Student: The target is peptidoglycan-binding protein ArfA from the Burkholderia cepacia complex.

Target sequence: MLSERADHTYSQVSVTGFTDSVGSDDYNLALSKRRAESVAAYLKAHGLKTDSLTVTGRGKADPVASNATPEGRATNRRVEISLTR

Starting nanobody, numbered sequentially along the chain: QVQLVESGGGLVQAGGSLRLSCAASRRTYIILTAAWFRQAPGKEREFVAKINFVDESTTYGDSVKGRFTISRDKGKNTVYLQMDSLKPEDTAVYYCAASPNDGYSVLTSGYGYWGQGTQVTVSS

Backbone model:
């Protein structure tokens, strides 16, 4: 189950990067975009096929855990993948 | 529906070893991060180990460092937890967790897919 390989073609794929709250807004926007680009390249190298690929960095936006703890910050440092057929 | 299936649990004497496996019933999911959590009776679910598939980094809970190893077999699409030098305190239900996201979470909130769990009992 645990595969980075896509077994089929998707009509849309979004790859969106996020950071924790540490650092400036501009630094985190750039970092999140670079991480998202790296993940998108990784997925394409491992068989991802799509008609539309969107790669975005959102920096500190949309935390999913507390930025007050190291564990929460680690959870916020992520690249989210959205797939539509 | 979560379609992760753990296996390899059981009864073992202290000092012994077990290897847990986690697999999905289908290859239609994209998964970039996997983890093991455990829950002993009356306790909250505790982080055990995680692996990030993109950079192959691993992280372990303090209570299992040096004794447990998380790994994966890309060919079988399977994640493992090798558990050595087992102690009675390791007795718990062990859960496989997974995320489509590239991430490093040690929290349950970082994972959207969960297995049903496998019992590990370590006797003295």
């Amino acid at each position: 189950m645990l595969s980075e390989r896509a077994d089929h073609t998707y009509s849309q794929v979004s790859v969106t990067g996020f950071t924790d709250s540490v650092g400036s807004d501009d630094y985190n926007l750039a970092l999140s975009k670079r991480r998202a680009e790296s993940v998108a390249a990784y997925l394409k190298a491992h068989g991802l096929k799509t008609d539309s690929l969107t790669v975005t960095g959102r920096g500190k936006a949309d935390p999913v855990a507390s930025n007050a703890t190291p564990e929460g910050r680690a959870t916020n440092r992520r690249v989210e993948i959205s797939l539509t057929r | 529906q979560v379609q992760l299936v753990e296996s390899g649990g059981g009864l073992v004497q202290a000092g012994g070893s077990l290897r847990l496996s986690c697999a999905a019933s289908r290859r239609t999911y994209i998964i970039l991060t996997a983890a093991w959590f455990r829950q002993a009776p009356g306790k909250e679910r505790e982080f055990v180990a995680k692996i990030n598939f993109v950079d192959e980094s691993t992280t372990y809970g303090d209570s299992v460092k040096g004794r447990f190893t998380i790994s994966r077999d890309k060919g079988k699409n399977t994640v493992y937890l090798q558990m050595d030098s087992l102690k009675p305190e390791d007795t718990a239900v062990y859960y496989c967790a997974a995320s489509p996201n590239d991430g490093y979470s040690v929290l349950t909130s970082g994972y959207g897919y969960w297995g049903q769990g496998t019992q590990v009992t370590v006797s003295s």

All structures and binding outcomes here are computed predictions, not measurements.

The first trial changes binder Ile30 to Val, Asn101 to Tyr and Gly103 to Asp. Ile30 contacts target Glu4, Ala6, Leu43 and Leu83; Asn101 rests on target Val79 and Glu80 and hydrogen-bonds to Ile81's backbone; Gly103 grazes target Arg77 and Arg78. Do these mutations damage the interface?

Tutor: Yes, binding likely suffers badly, and no reliable bound arrangement emerges. Valine may underfill a hydrophobic patch, or the larger CDR3 side chains may crowd the target's strand.

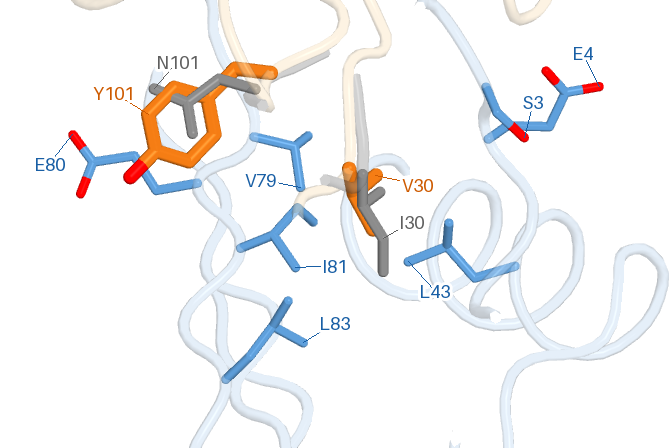
Asn101 to Tyr and Ile30 to Val, overlaid on the earlier pose near target Leu43 and Ile81, with old side chains gray, new ones orange and target residues blue. Here and below, any dashes link polar atoms that lie close in one sampled model; the description keeps to bonds found in a majority of the models.

Student: Is binding worse or better with Ile31 to Tyr, Asn101 to Ser and Ser105 to Leu? Ile31 contacts target Leu2 and pairs backbones with Ser3, while binder Ser105 hydrogen-bonds to target Thr75.

Tutor: Far worse in the prediction, with no convincing complex. Leucine lacks serine's hydrogen-bonding hydroxyl, though any of the three could be responsible.

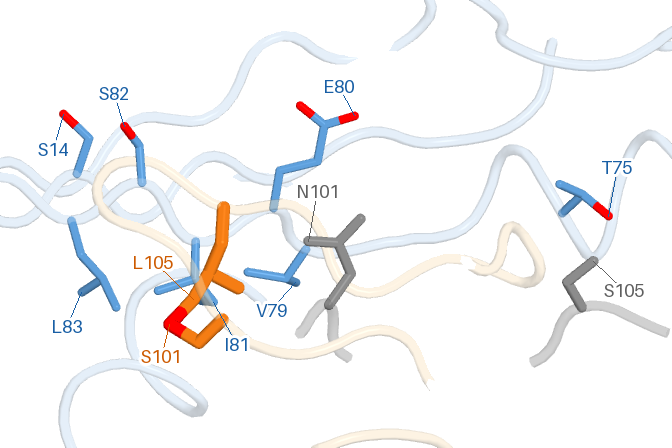
Ser105 to Leu and Asn101 to Ser, overlaid on the earlier pose near target Thr75 and Glu80.

Student: Do Arg26 to Tyr, Tyr29 to Phe and Asn101 to Arg weaken or strengthen the grip? Arg26 has no lasting contact, and Tyr29 brushes target Met1 and Ser3.

Tutor: They are predicted to weaken it greatly, leaving the binder's placement uncertain. Arginine may be too long for Asn101's spot against the strand.

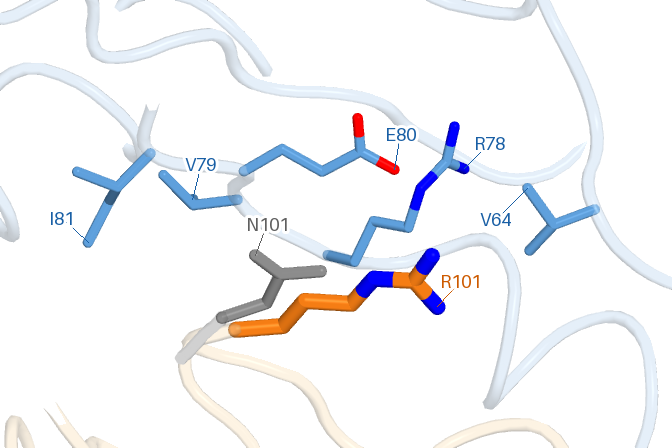
Asn101 to Arg beside target Val79, Glu80 and Ile81.

Student: Do Leu32 to Tyr and Leu107 to Ile compromise binding? Leu32 sits against target Glu4, Leu43 and Ile81, and Leu107 against target Glu71.

Tutor: Yes, predicted binding falls sharply, with no dependable pose. Tyrosine may be too bulky and polar for Leu32's largely hydrophobic niche.

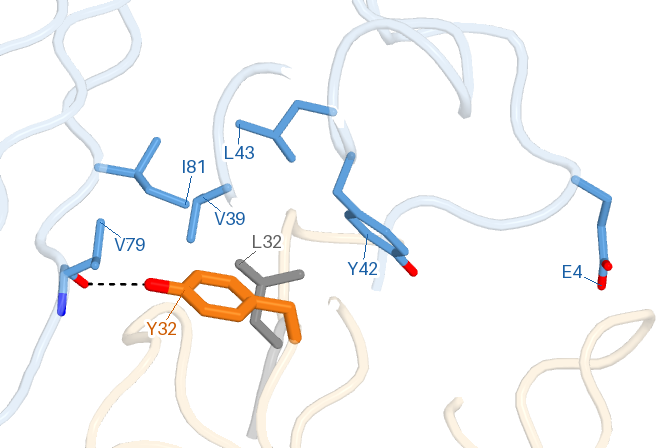
Leu32 to Tyr among target Tyr42, Leu43 and Ile81.

Student: Do Asn101 to Arg and Leu107 to Arg, at positions touching target Glu80 and Glu71, damage the interface?

Tutor: Yes, binding likely suffers severely, and no clear complex forms. Nearby glutamates apparently aren't enough to accommodate two long, positive side chains.

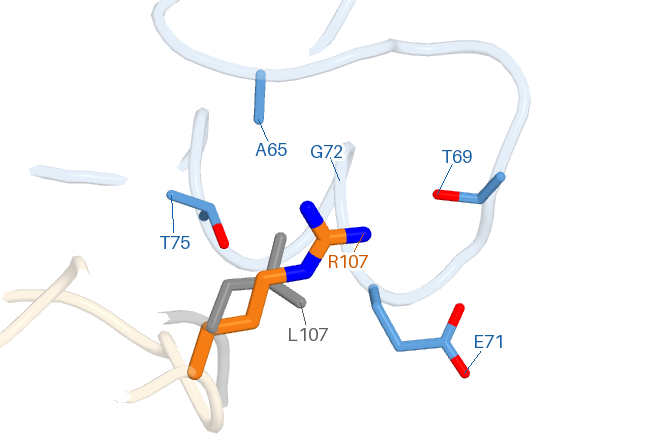
Leu107 to Arg near target Glu71 and Thr75.

Student: Is binding worse or better with Tyr29 to Phe, Phe53 to Leu and Tyr104 to Val? Phe53 contacts target Leu2, and its backbone hydrogen-bonds to target Tyr42. Tyr104 skims target Ala74 and Arg77.

Tutor: Much worse, as modelled. Losing two aromatic rings may cost packing, but without a trustworthy pose the cause is unclear.

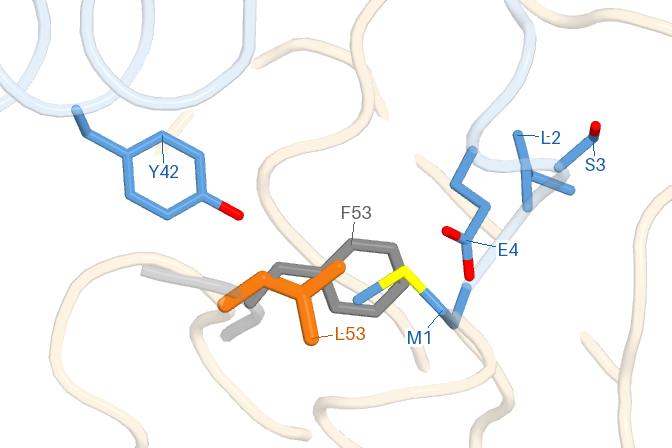
Phe53 to Leu near target Leu2 and Tyr42.

Student: Do Thr28 to Ala and Tyr29 to Phe weaken or strengthen the grip? Both sit in CDR1, Thr28 lightly touching target Asp7, His8 and Tyr10.

Tutor: They strengthen the predicted grip, so this becomes the incumbent, the design that mutations now build on. Ala28 grazes target Tyr10 and Arg85, and Phe29 grazes target Met1, Leu2 and His8. Binder Leu32 gains contact with target Tyr42, while some contacts with the target's N-terminal segment disappear. Shedding the hydroxyls may let CDR1 settle differently.

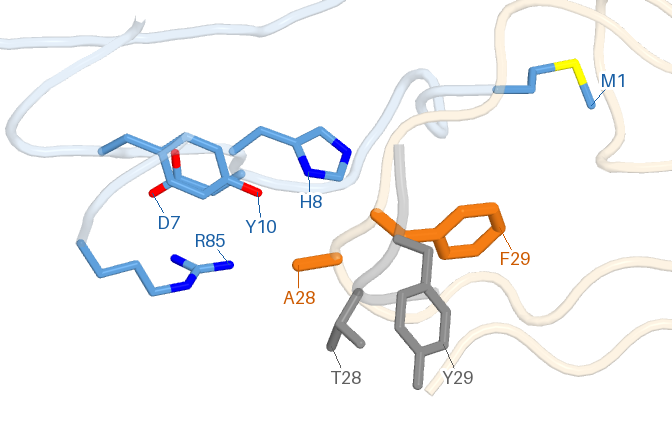
Tyr29 to Phe and Thr28 to Ala near target Met1, His8 and Tyr10.

Student: Do Phe53 to Val and Val106 to Thr compromise binding relative to the incumbent? Phe53 now rests on target Met1, and Val106 on target Glu71.

Tutor: Yes, heavily, by prediction. Val53 only brushes target Met1 and Tyr42, and Thr106 holds no lasting contact, so lost packing is a plausible cause.

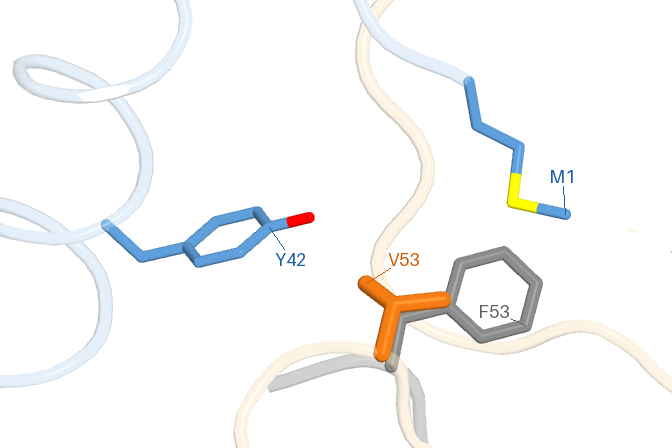
Phe53 to Val beside target Met1 and Tyr42.

Student: Do Arg26 to Leu and Phe29 to Glu damage the interface? Arg26 now lies near the like-charged target Arg5, while Phe29 makes only those glancing contacts.

Tutor: Yes, binding likely suffers greatly. Relieving charge repulsion sounds helpful, but no settled pose emerges to explain the loss.

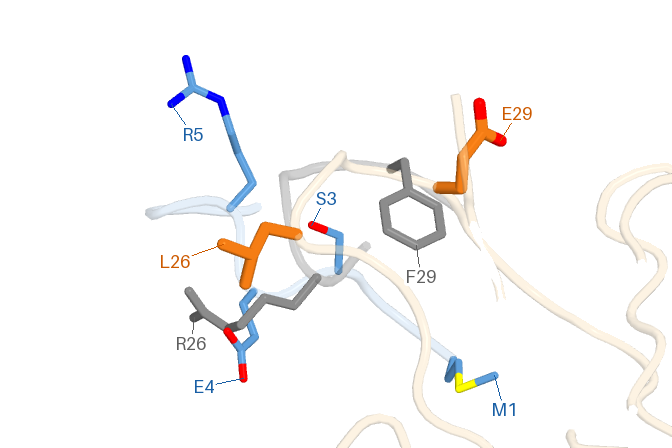
Phe29 to Glu and Arg26 to Leu near target Met1, Glu4 and Arg5.

Student: Is binding worse or better with Arg26 to Leu and Ser99 to Asp? Ser99 has no persistent target contact.

Tutor: Far worse in the model, again without a reliable placement. A new charge at the base of CDR3 might disturb the loop.

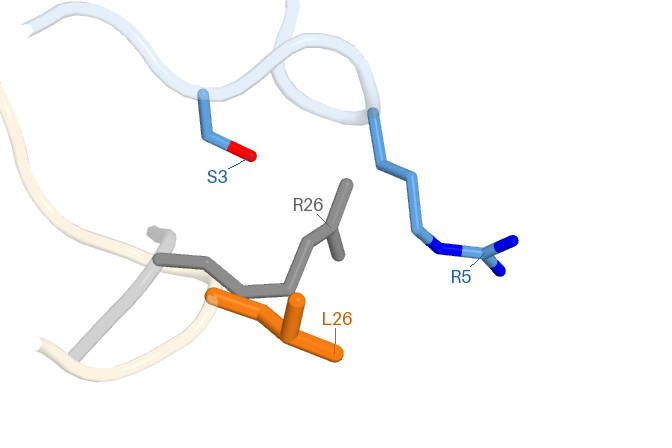
Arg26 to Leu near target Ser3 and Arg5.

Student: Do Gly103 to Tyr and Tyr104 to Leu weaken or strengthen the grip? Both residues just reach the surface around target Arg77.

Tutor: They are expected to weaken it drastically, and the complex is poorly defined. Glycine may allow a tight turn that tyrosine cannot.

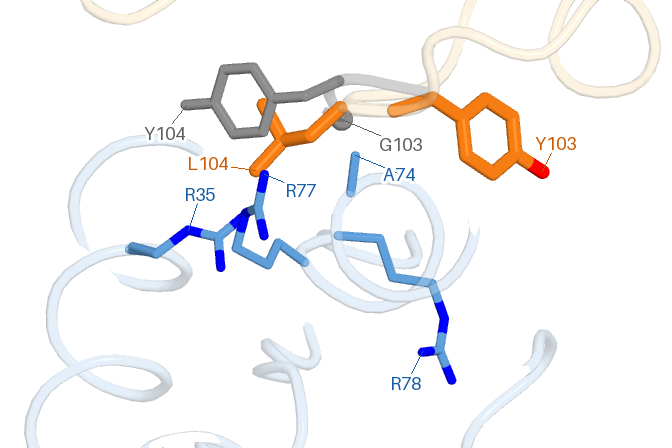
Tyr104 to Leu and Gly103 to Tyr near target Ala74, Arg77 and Arg78.

Student: Do Phe29 to Glu, Phe53 to Val and Val106 to Thr together compromise binding? Both phenylalanines lie by target Met1, and Val106 contacts target Glu71.

Tutor: No, it's a predicted improvement, and all three join the incumbent. Glu29 grazes target Met1 and Ser3, Val53 settles against target Tyr42, and Thr106 skims target Glu71 and Thr75. Binder Tyr104 now lies on target Ala74 and Arg77, pairing backbones with the latter.

The other two mutations fared badly without Glu29, so it makes the difference here, although it failed alongside Leu26. Its light contacts don't explain why; perhaps it shifts how the binder sits.

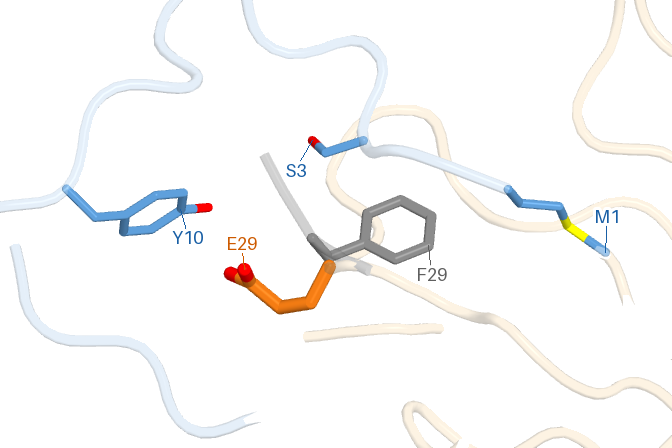
Phe29 to Glu near target Met1, Ser3 and Tyr10.

Student: Do Ser105 to Val, Leu107 to Asn and Gly110 to Phe damage the interface? Ser105 hydrogen-bonds to target Thr75, which Gly110 brushes, and Leu107 leans on target Glu71.

Tutor: Yes, binding likely suffers badly. Val105 touches target Thr75 but cannot form the bond, Asn107 and Phe110 find no stable partner, and binder Tyr104 loses hold of target Arg77. This helix seems to favor a hydroxyl by its threonine and a nonpolar group along its glutamate's stem.

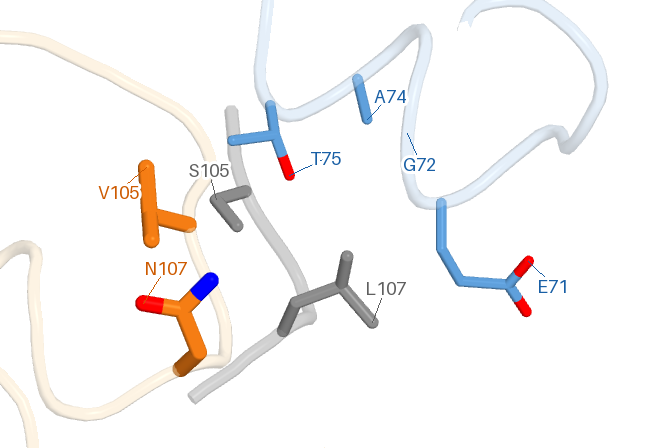
Ser105 to Val and Leu107 to Asn beside target Glu71 and Thr75.

Student: Is binding worse or better with Asp102 to Phe and Gly110 to Ala? Asp102 contacts target Val39 and shares a backbone hydrogen bond with target Val79.

Tutor: Worse, by prediction. Phe102 keeps both interactions and adds packing against target Val79, but binder Tyr104 loses its backbone bond to target Arg77. The ring may nudge CDR3 out of place.

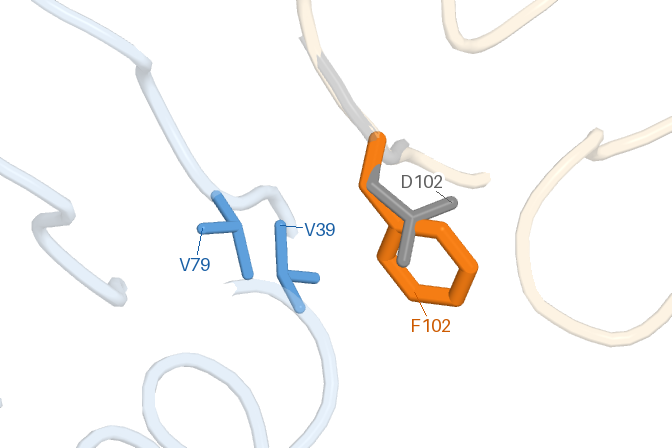
Asp102 to Phe beside target Val39 and Val79.

Student: Do Asp102 to Gln and Tyr104 to Leu weaken or strengthen the grip? These residues pair backbones with target Val79 and Arg77, respectively.

Tutor: They weaken the modelled grip greatly. Gln102 preserves aspartate's contacts, but Leu104 disengages, suggesting that the broad ring suits target Ala74 and Arg77 better.

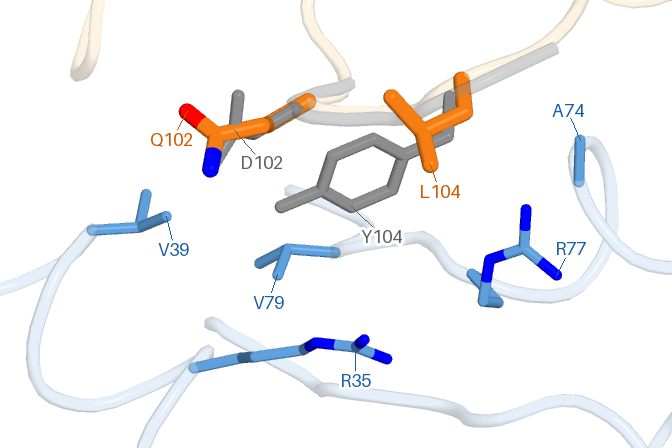
Asp102 to Gln and Tyr104 to Leu near target Val39, Ala74, Arg77 and Val79.

Student: Do Ala34 to Ile and Gly103 to Tyr compromise binding? Ala34 scarcely reaches target Met1, and Gly103 still grazes target Arg77 and Arg78.

Tutor: Yes, a large loss is predicted, with no credible pose. Every replacement of Gly103 so far fares badly, suggesting limited room, though always alongside other mutations.

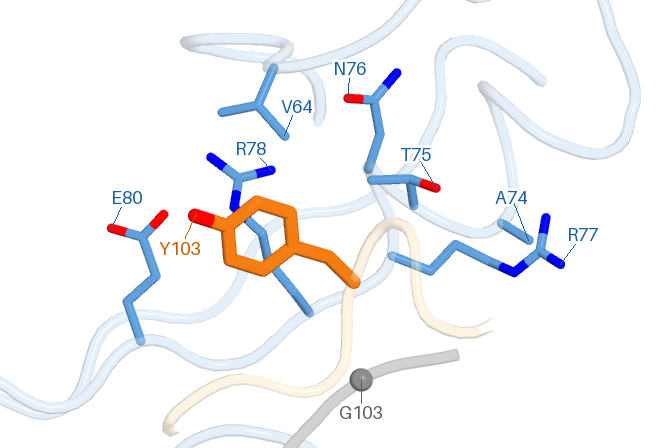
Gly103 to Tyr, overlaid on the earlier pose near target Arg77 and Arg78.

Student: Do Arg26 to Leu and Gly110 to Ala damage the interface? Arg26 currently has no stable partner, and Gly110 skims target Thr75.

Tutor: No, they likely benefit binding, and both are kept. Leu26 nestles against target Met1, Ala110 still only skims target Thr75, and binder Ala28's backbone gains a hydrogen bond to target Tyr10. Leucine against methionine is a plausible hydrophobic gain, but neither mutation is isolated, and both appear in earlier losing combinations.

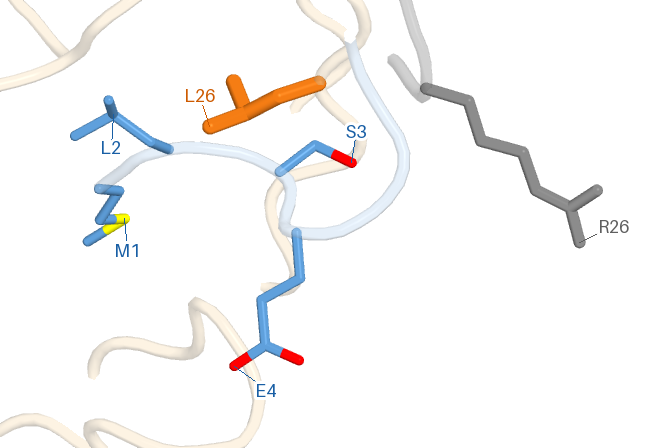
Arg26 to Leu near target Met1 and Leu2.

Student: Is binding worse or better with Arg27 to His and Asn101 to Asp? Arg27 brushes target Ser3, Ala6 and His8, and Asn101 rests on target Glu80.

Tutor: Predicted to be far worse, with no dependable arrangement. Aspartate might repel target Glu80, but variants carrying tyrosine, serine or arginine here also fail, so asparagine's size and hydrogen bonding may be what matters.

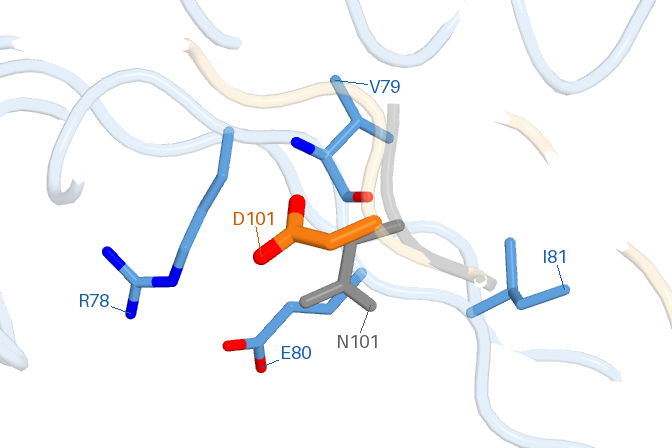
Asn101 to Asp, overlaid on the earlier pose near target Glu80 and Ile81.

Student: Which design is best overall?

Tutor: The incumbent carrying Arg26 to Leu, Thr28 to Ala, Tyr29 to Glu, Phe53 to Val, Val106 to Thr and Gly110 to Ala. It is predicted to bind far better than the start, with a confidently modelled interface.

Final sequence: QVQLVESGGGLVQAGGSLRLSCAASLRAEIILTAAWFRQAPGKEREFVAKINVVDESTTYGDSVKGRFTISRDKGKNTVYLQMDSLKPEDTAVYYCAASPNDGYSTLTSAYGYWGQGTQVTVSS

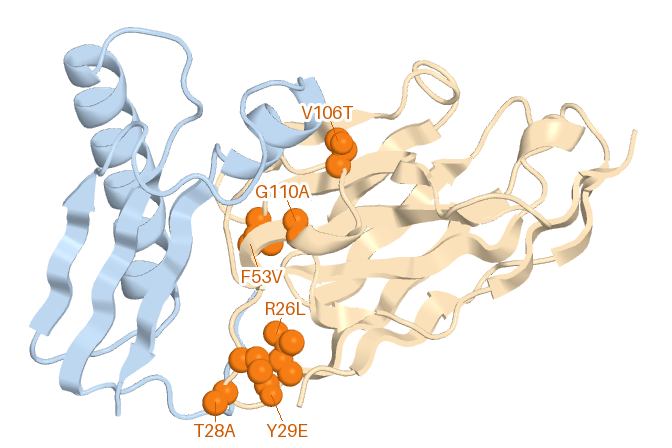
The final complex, with the target pale blue, the binder pale orange and side chains that differ from the start as orange spheres.

Student: What does this target want from a binder?

Tutor: The predictions favor aliphatic side chains in CDR1 and CDR2. Binder Leu26 and Ile31 hold target Met1, while binder Ile30, Leu32, Val53 and Val54 cover the target's hydrophobic patch of Val39, Tyr42, Leu43, Ile81 and Leu83.

In CDR3, they favor Asn101 against target Glu80, a compact Asp102 pairing backbones with target Val79, and a flexible Gly103. Further along, they favor Tyr104's ring on target Ala74 and Arg77, Ser105's hydroxyl at target Thr75, and a nonpolar Leu107 along target Glu71.

They disfavor variants that replace Asn101, add bulk at binder positions 32, 102 or 103, or remove that ring or hydroxyl. These preferences come from combined mutations, and context matters: Leu26, Glu29 and Val53 are favored only in suitable company.